# Designing a minibinder against a YhcG N-terminal domain

The surface covered by the binder consisted of nonpolar and aromatic helical side chains, flanked by loops and bearing two arginines. It belonged to a YhcG N-terminal domain-containing protein from Pseudomonadota. The 85-residue minibinder met it with helices 1 and 3 and an N-terminal loop.

Target sequence: MTTPLIPQSDFNEITQLIHAARQRAVQAVNTGLIELYWQVGQFISRKIEQAEWGNGVVAQLAEHLARTQPGLRGFTRPNLFRMRQFYEGRIQL

Starting binder: SPNISLEALLSFAQYLAREADKLVKEYAKKAKNPEKLEKFESRLNALAEAREEAAEEGDYEGMAELDAEFLELMDEIEEEIEEAQ

Predicted complex (target, then binder):
Amino acid sequence: MTTPLIPQSDFNEITQLIHAARQRAVQAVNTGLIELYWQVGQFISRKIEQAEWGNGVVAQLAEHLARTQPGLRGFTRPNLFRMRQFYEGRIQL
Amino acid sequence: SPNISLEALLSFAQYLAREADKLVKEYAKKAKNPEKLEKFESRLNALAEAREEAAEEGDYEGMAELDAEFLELMDEIEEEIEEAQ
């Protein structure tokens, strides 16, 4: 069988972070959203800095989330990079 | 749980508001739908005003909710920009 070109296990890990945050949001205040954005940014930053993700993987993640998380908004490619900037503390104003 | 500083939280909110403003201005240059432009501008202004009020009151949970609304607004604007090309 062909070897997967997509880091699917990494995508599943981010998907679980989102799933847990959605469950907390049903029962709790929205401070979990800030943690989610920071954690997603952290994950992306580490994968890119460690050269585990190549060009186009963040776009593939955005497409994956759009398909597997109906009703999830705000996780397009540009926004995922904004979450990366949040974690990295390199916000350009 | 990560220990996110107040400074980082406030910087992110300011960053998102600035990014949304850039996108509204880009949409205004590229699109010929004044009704959608007016709605985007109205939503941006309402969110920016709510963010300023939340920051003054120290309502950091409210600011997190507004960050999500800014991100959603930006997704909508980017989709419309892409459709106008």

All structures and binding outcomes here were computed, not measured. Each step made replacements in the running best binder, initially the starting design, and was compared with it.

## The aromatic patch and the arginines

In step 1, Ile4Phe, Glu61Trp and Glu78Asp weakened predicted binding. Ile4, in the loop, had rested on target Ile34 and Trp38, while in helix 3 Glu61 had touched target Thr31 and Glu78 had formed a salt bridge with target Arg82. The variant could not be placed reliably, leaving its contacts unknown.

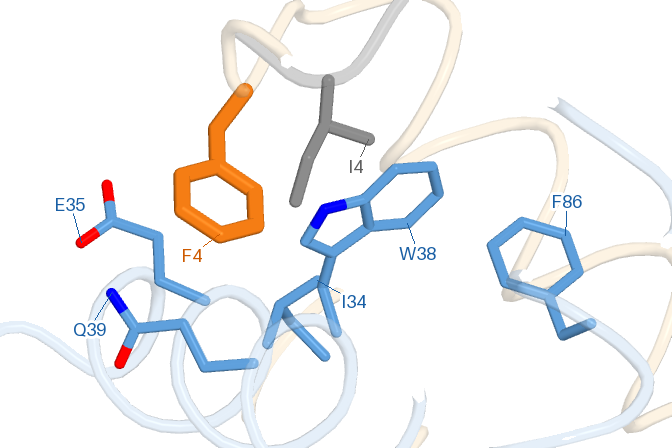
Ile4Phe near target Ile34 and Trp38, with the old side chain gray, the new one orange and target residues blue. These views use one predicted model apiece and draw its polar contacts as dashes; a bond that most other predictions lack is treated as absent in the text.

Step 2 combined Tyr15Ile, Arg18Lys and Met74Ile, and predicted binding was weaker. Tyr15 in helix 1 had covered target Arg82, Gln85 and Ile91, Arg18 had met target Leu93, and Met74 had leaned on Arg82. Shorter side chains may have covered less, although the new arrangement was uncertain.

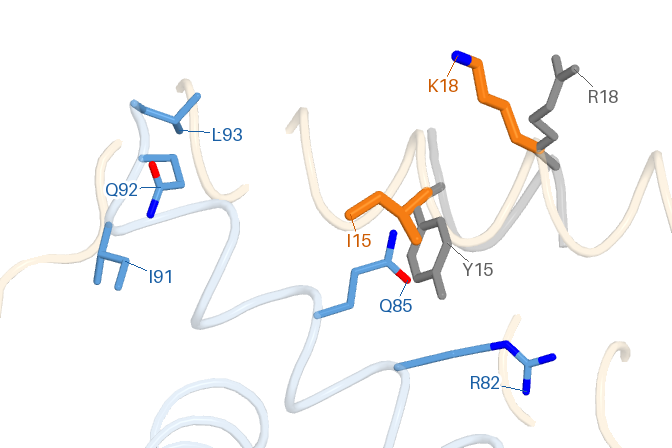
Tyr15Ile and Arg18Lys near target Arg82, Gln85, Ile91 and Leu93.

Ala64Ser and Glu78Lys, in step 3, were predicted to weaken binding. Ala64 had sat against target Asn30 and Ile34. No dependable model emerged, but lysine in place of the glutamate would be expected to repel target Arg82.

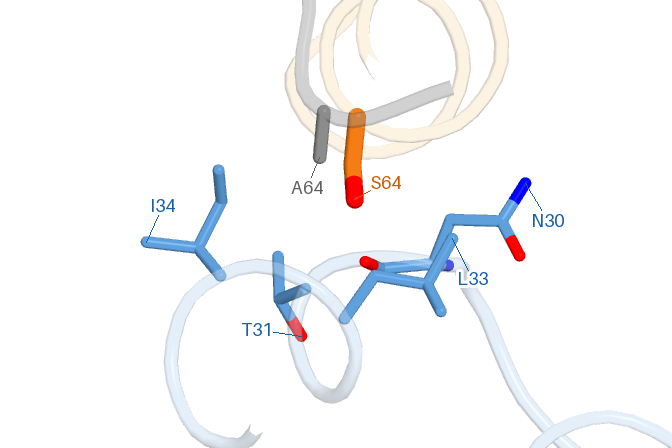
Ala64Ser near target Asn30 and Ile34, with the variant laid onto the earlier design's pose.

Step 4, Phe12Leu with Glu76Tyr, gave weaker predicted binding. It removed a ring lying against target Tyr37 and Phe86 and a charge paired with target Arg73. With the docking unresolved, either loss could have been responsible.

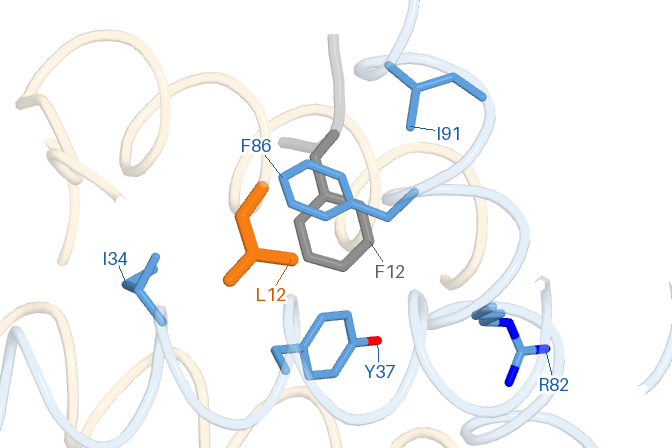
Phe12Leu near target Tyr37 and Phe86.

## The Arg73 loop and the C-terminal edge

With Ser11Lys, Ala64Asn and Asp75Glu in step 5, predicted binding was much stronger. Asp75 had hydrogen-bonded to target Thr76, Asn79 and the Gly74 backbone. The longer glutamate kept only the last of these bonds but reached target Arg73 to form a salt bridge. Lys11 grazed target Ile91 and Leu93, Asn64 retained target Ile34, and binder Arg18 gained a hydrogen bond to the target Gln92 backbone. The bridge plausibly helped, though its share was not isolated. All three replacements entered the running best.

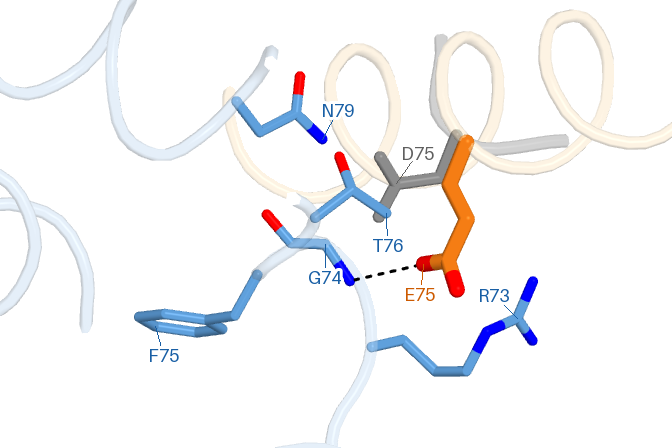
Asp75Glu near target Arg73, Gly74, Thr76 and Asn79.

Step 6 introduced Lys11Arg and Glu72Arg, leaving predicted binding about the same. Arg11 only brushed the target's C-terminal edge. Arg72 brought positive charge near target Arg73, and the Glu75 bridge disappeared, suggesting that this bridge was not indispensable. Neither replacement was kept.

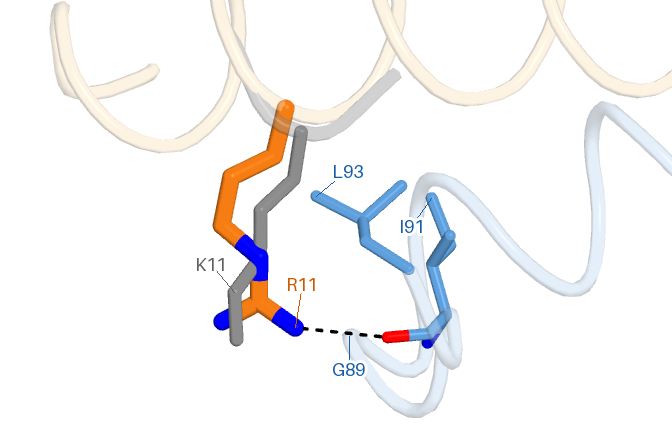
Lys11Arg near target Gly89, Ile91 and Leu93.

Tyr15Phe and Glu75Asp, in step 7, were predicted to weaken binding greatly. Lacking the hydroxyl, the ring exchanged target Ile91 for Phe86, and the binder shifted. Asp75 recovered hydrogen bonds to target Thr76 and Asn79 but lost the bridge to Arg73.

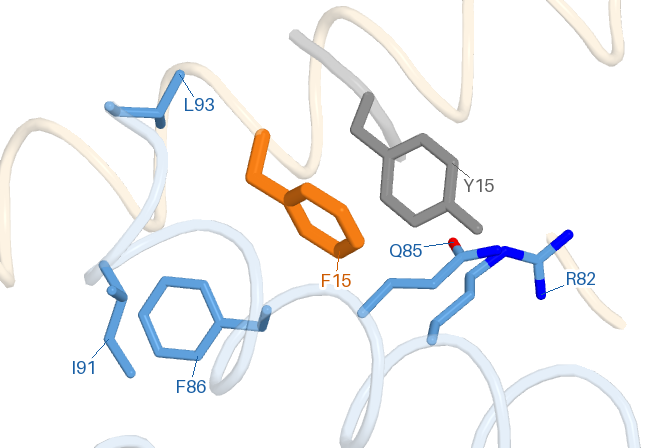
Tyr15Phe near target Arg82, Gln85, Phe86 and Ile91.

Step 8 joined Leu16Phe and Ala68Ile to Glu75Asp, and predicted binding was far weaker. Leu16 had contacted target Arg82, and Ala68 had skimmed target Leu33 and Tyr37. Added bulk may have disturbed the fit, but no trustworthy complex was available to show it.

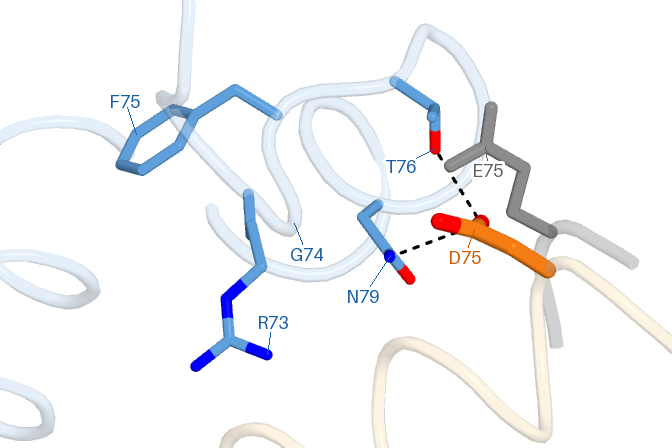
Glu75Asp near target Arg73, Gly74 and Thr76.

In step 9, Glu19Gln with Glu75Asp sharply weakened predicted binding. Neutral Gln19 offered target Arg82 a hydrogen bond in place of a salt bridge, while both Asp75 and binder Glu76 lacked their former bridges to target Arg73. Losing charge pairs at both arginines was a likely cause.

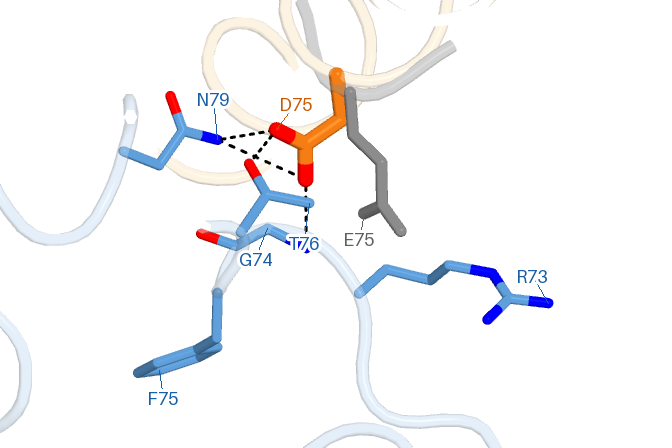
Glu75Asp near target Arg73, Gly74, Thr76 and Asn79.

## The central faces of helices 1 and 3

Phe12Leu and Leu23Gln made predicted binding much weaker in step 10. In the running best, Phe12 nestled among target Ile34, Phe86 and Ile91, whereas Leu23 scarcely reached target Arg82. The smaller leucine may have underfilled that nonpolar site, though the variant's position was uncertain.

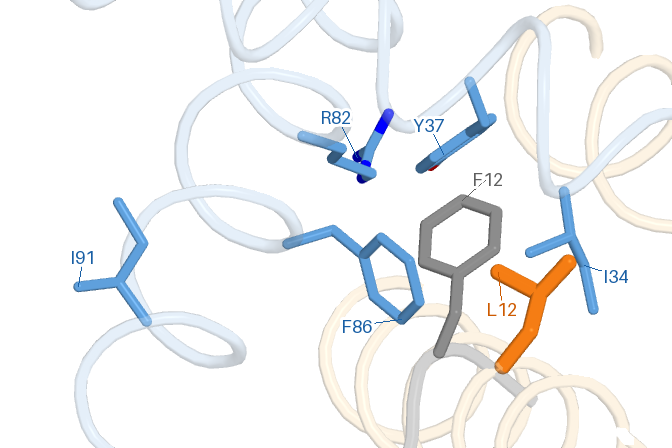
Phe12Leu near target Ile34, Phe86 and Ile91.

Step 11, comprising Gln14Glu, Glu61Lys and Ala68Leu, was predicted to weaken binding substantially. Glu14 lost Gln14's contact with target Leu93, and Lys61 merely grazed target Val29. Leu68 pressed against target Leu33 and Arg73 and the binder moved, perhaps to accommodate it.

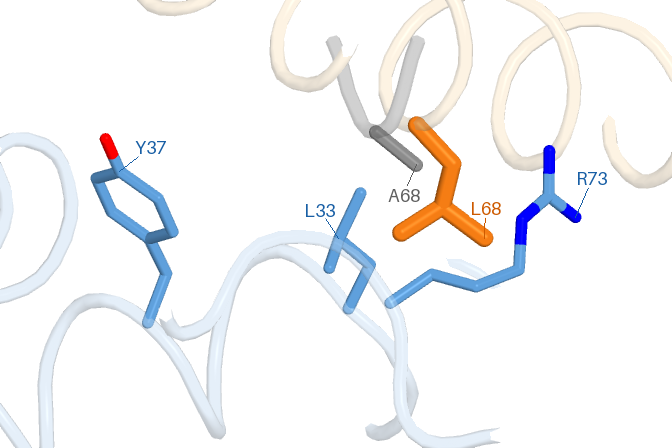
Ala68Leu near target Leu33, Tyr37 and Arg73.

With Glu75Asp and Glu78Gln in step 12, predicted binding was far weaker. One replacement shortened a partner of target Arg73, and the other neutralized a partner of target Arg82. Poorer charge pairing seemed likely, but the complex could not be modelled with confidence.

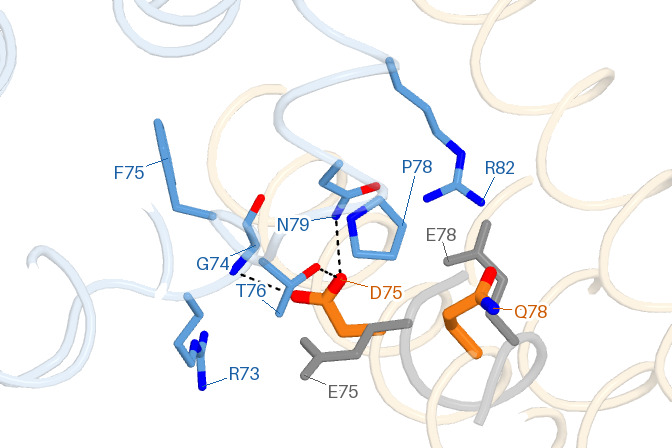
Glu75Asp and Glu78Gln near target Arg73, Pro78 and Arg82.

Step 13 brought Ser1Asn, Ala68Val and Glu72Trp, and much weaker predicted binding. Asn1, like serine, hardly touched target Glu35. Val68 met target Leu33 and Trp72 lay against target Arg73, but the binder shifted and its Ile4 left target Trp38 and Phe86. Bulk on helix 3 may have displaced the loop.

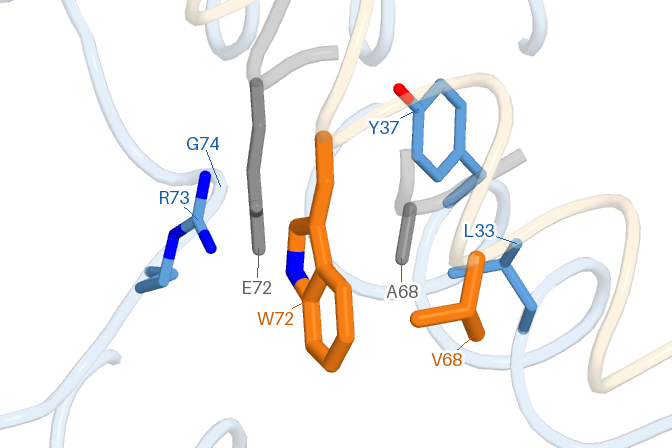
Glu72Trp and Ala68Val near target Leu33 and Arg73.

Phe12Thr, Leu16Met and Leu71Val, in step 14, greatly weakened predicted binding. Besides losing the Phe12 ring and altering a neighbor of target Arg82, the binder gave up a leucine fitted against target Tyr37 and Asn79. Reduced nonpolar coverage was plausible, although no reliable placement was found.

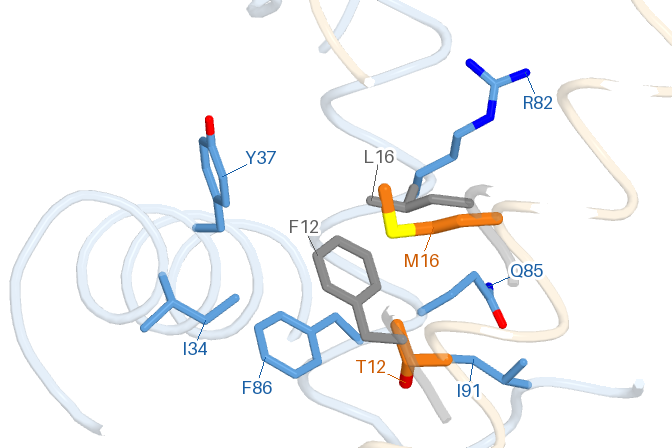
Phe12Thr and Leu16Met near target Ile34, Arg82 and Phe86, with the variant laid onto the earlier design's pose.

In step 15, Ala68Trp and Leu71Asn were predicted to weaken binding. Trp68 reached target Leu33, Leu36 and Phe75, and Asn71 hydrogen-bonded to target Tyr37, Asn79 and the Gly74 backbone. These gains apparently did not offset a shift that again took binder Ile4 off target Trp38 and Phe86.

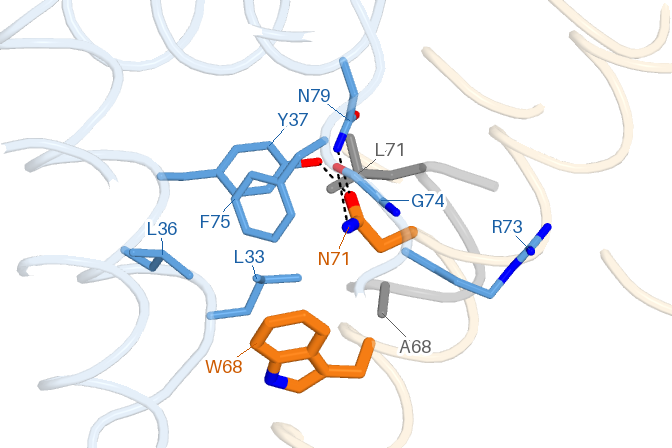
Leu71Asn and Ala68Trp near target Leu33, Tyr37, Phe75 and Asn79.

## The flanks of helix 3 and the N-terminal loop

Step 16 paired Glu61Asn with Glu72Val, and predicted binding was stronger. Asn61 touched target Thr31, whereas Glu61 had no steady partner in the running best. Val72 lay against target Arg73, as the glutamate had. Removing two charges that formed no salt bridges may have made burial easier. Both replacements joined the running best.

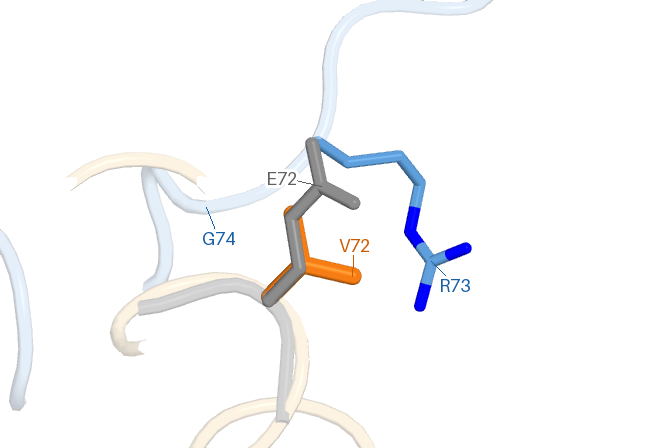
Glu72Val near target Arg73 and Gly74.

Pro2Val and Ile4Val, in step 17, weakened predicted binding. Val2 added target Trp38 and Gln39 to proline's contact with Glu35, and Val4 kept Trp38 and Phe86. The contacts did not explain the loss.

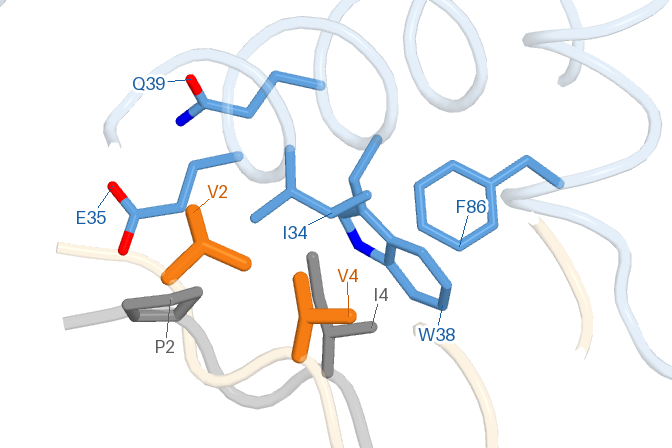
Ile4Val and Pro2Val near target Glu35, Trp38, Gln39 and Phe86.

Step 18 combined Pro2Val with Leu71Phe, and predicted binding was much weaker. Val2 again reached target Trp38. Phe71 kept leucine's partners and added target Gly74, Arg82 and Met83, but binder Phe12 lost target Ile34. The larger ring may have crowded the interface, and losing proline may have loosened the loop.

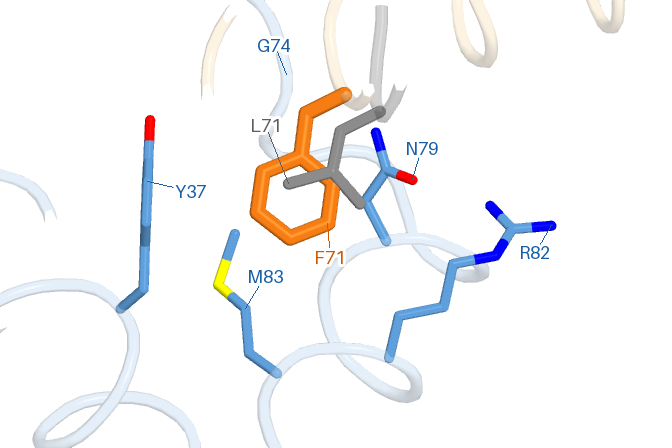
Leu71Phe near target Tyr37, Asn79, Arg82 and Met83.

## What the target wants from a binder

The best design came from step 16 and carried Ser11Lys, Glu61Asn, Ala64Asn, Glu72Val and Asp75Glu. Its interface was modelled confidently, and its predicted binding was much stronger than at the start.

Final binder: SPNISLEALLKFAQYLAREADKLVKEYAKKAKNPEKLEKFESRLNALAEAREEAAEEGDYNGMNELDAEFLVLMEEIEEEIEEAQ

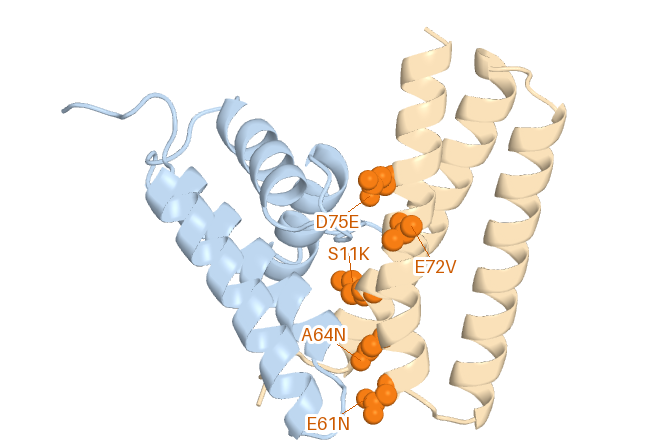
The final complex, with the target pale blue, the binder pale orange and side chains that differ from the start as orange spheres.

Because replacements came in groups, the preferences at single positions remained inferences. The predictions favored a nonpolar core, with binder Ile4 against target Trp38 and Phe86, Phe12 against target Ile34 and Phe86, and Leu71 against target Tyr37 and Asn79. Beside it, the Tyr15 ring covered target Arg82, Gln85 and Ile91.

They also favored acidic partners for the arginines: binder Glu19 and Glu78 for target Arg82, and binder Glu75 and Glu76 for target Arg73. Compact, neutral side chains suited binder positions 61, 64 and 72, and a long basic one suited position 11.

The changes to avoid, according to the predictions, were shrinking Phe12, enlarging Ala68, shortening Glu75, neutralizing Glu19, and replacing Pro2, Leu71 or Glu78. Extra local contacts often accompanied weaker predicted binding, especially when the binder shifted on the target.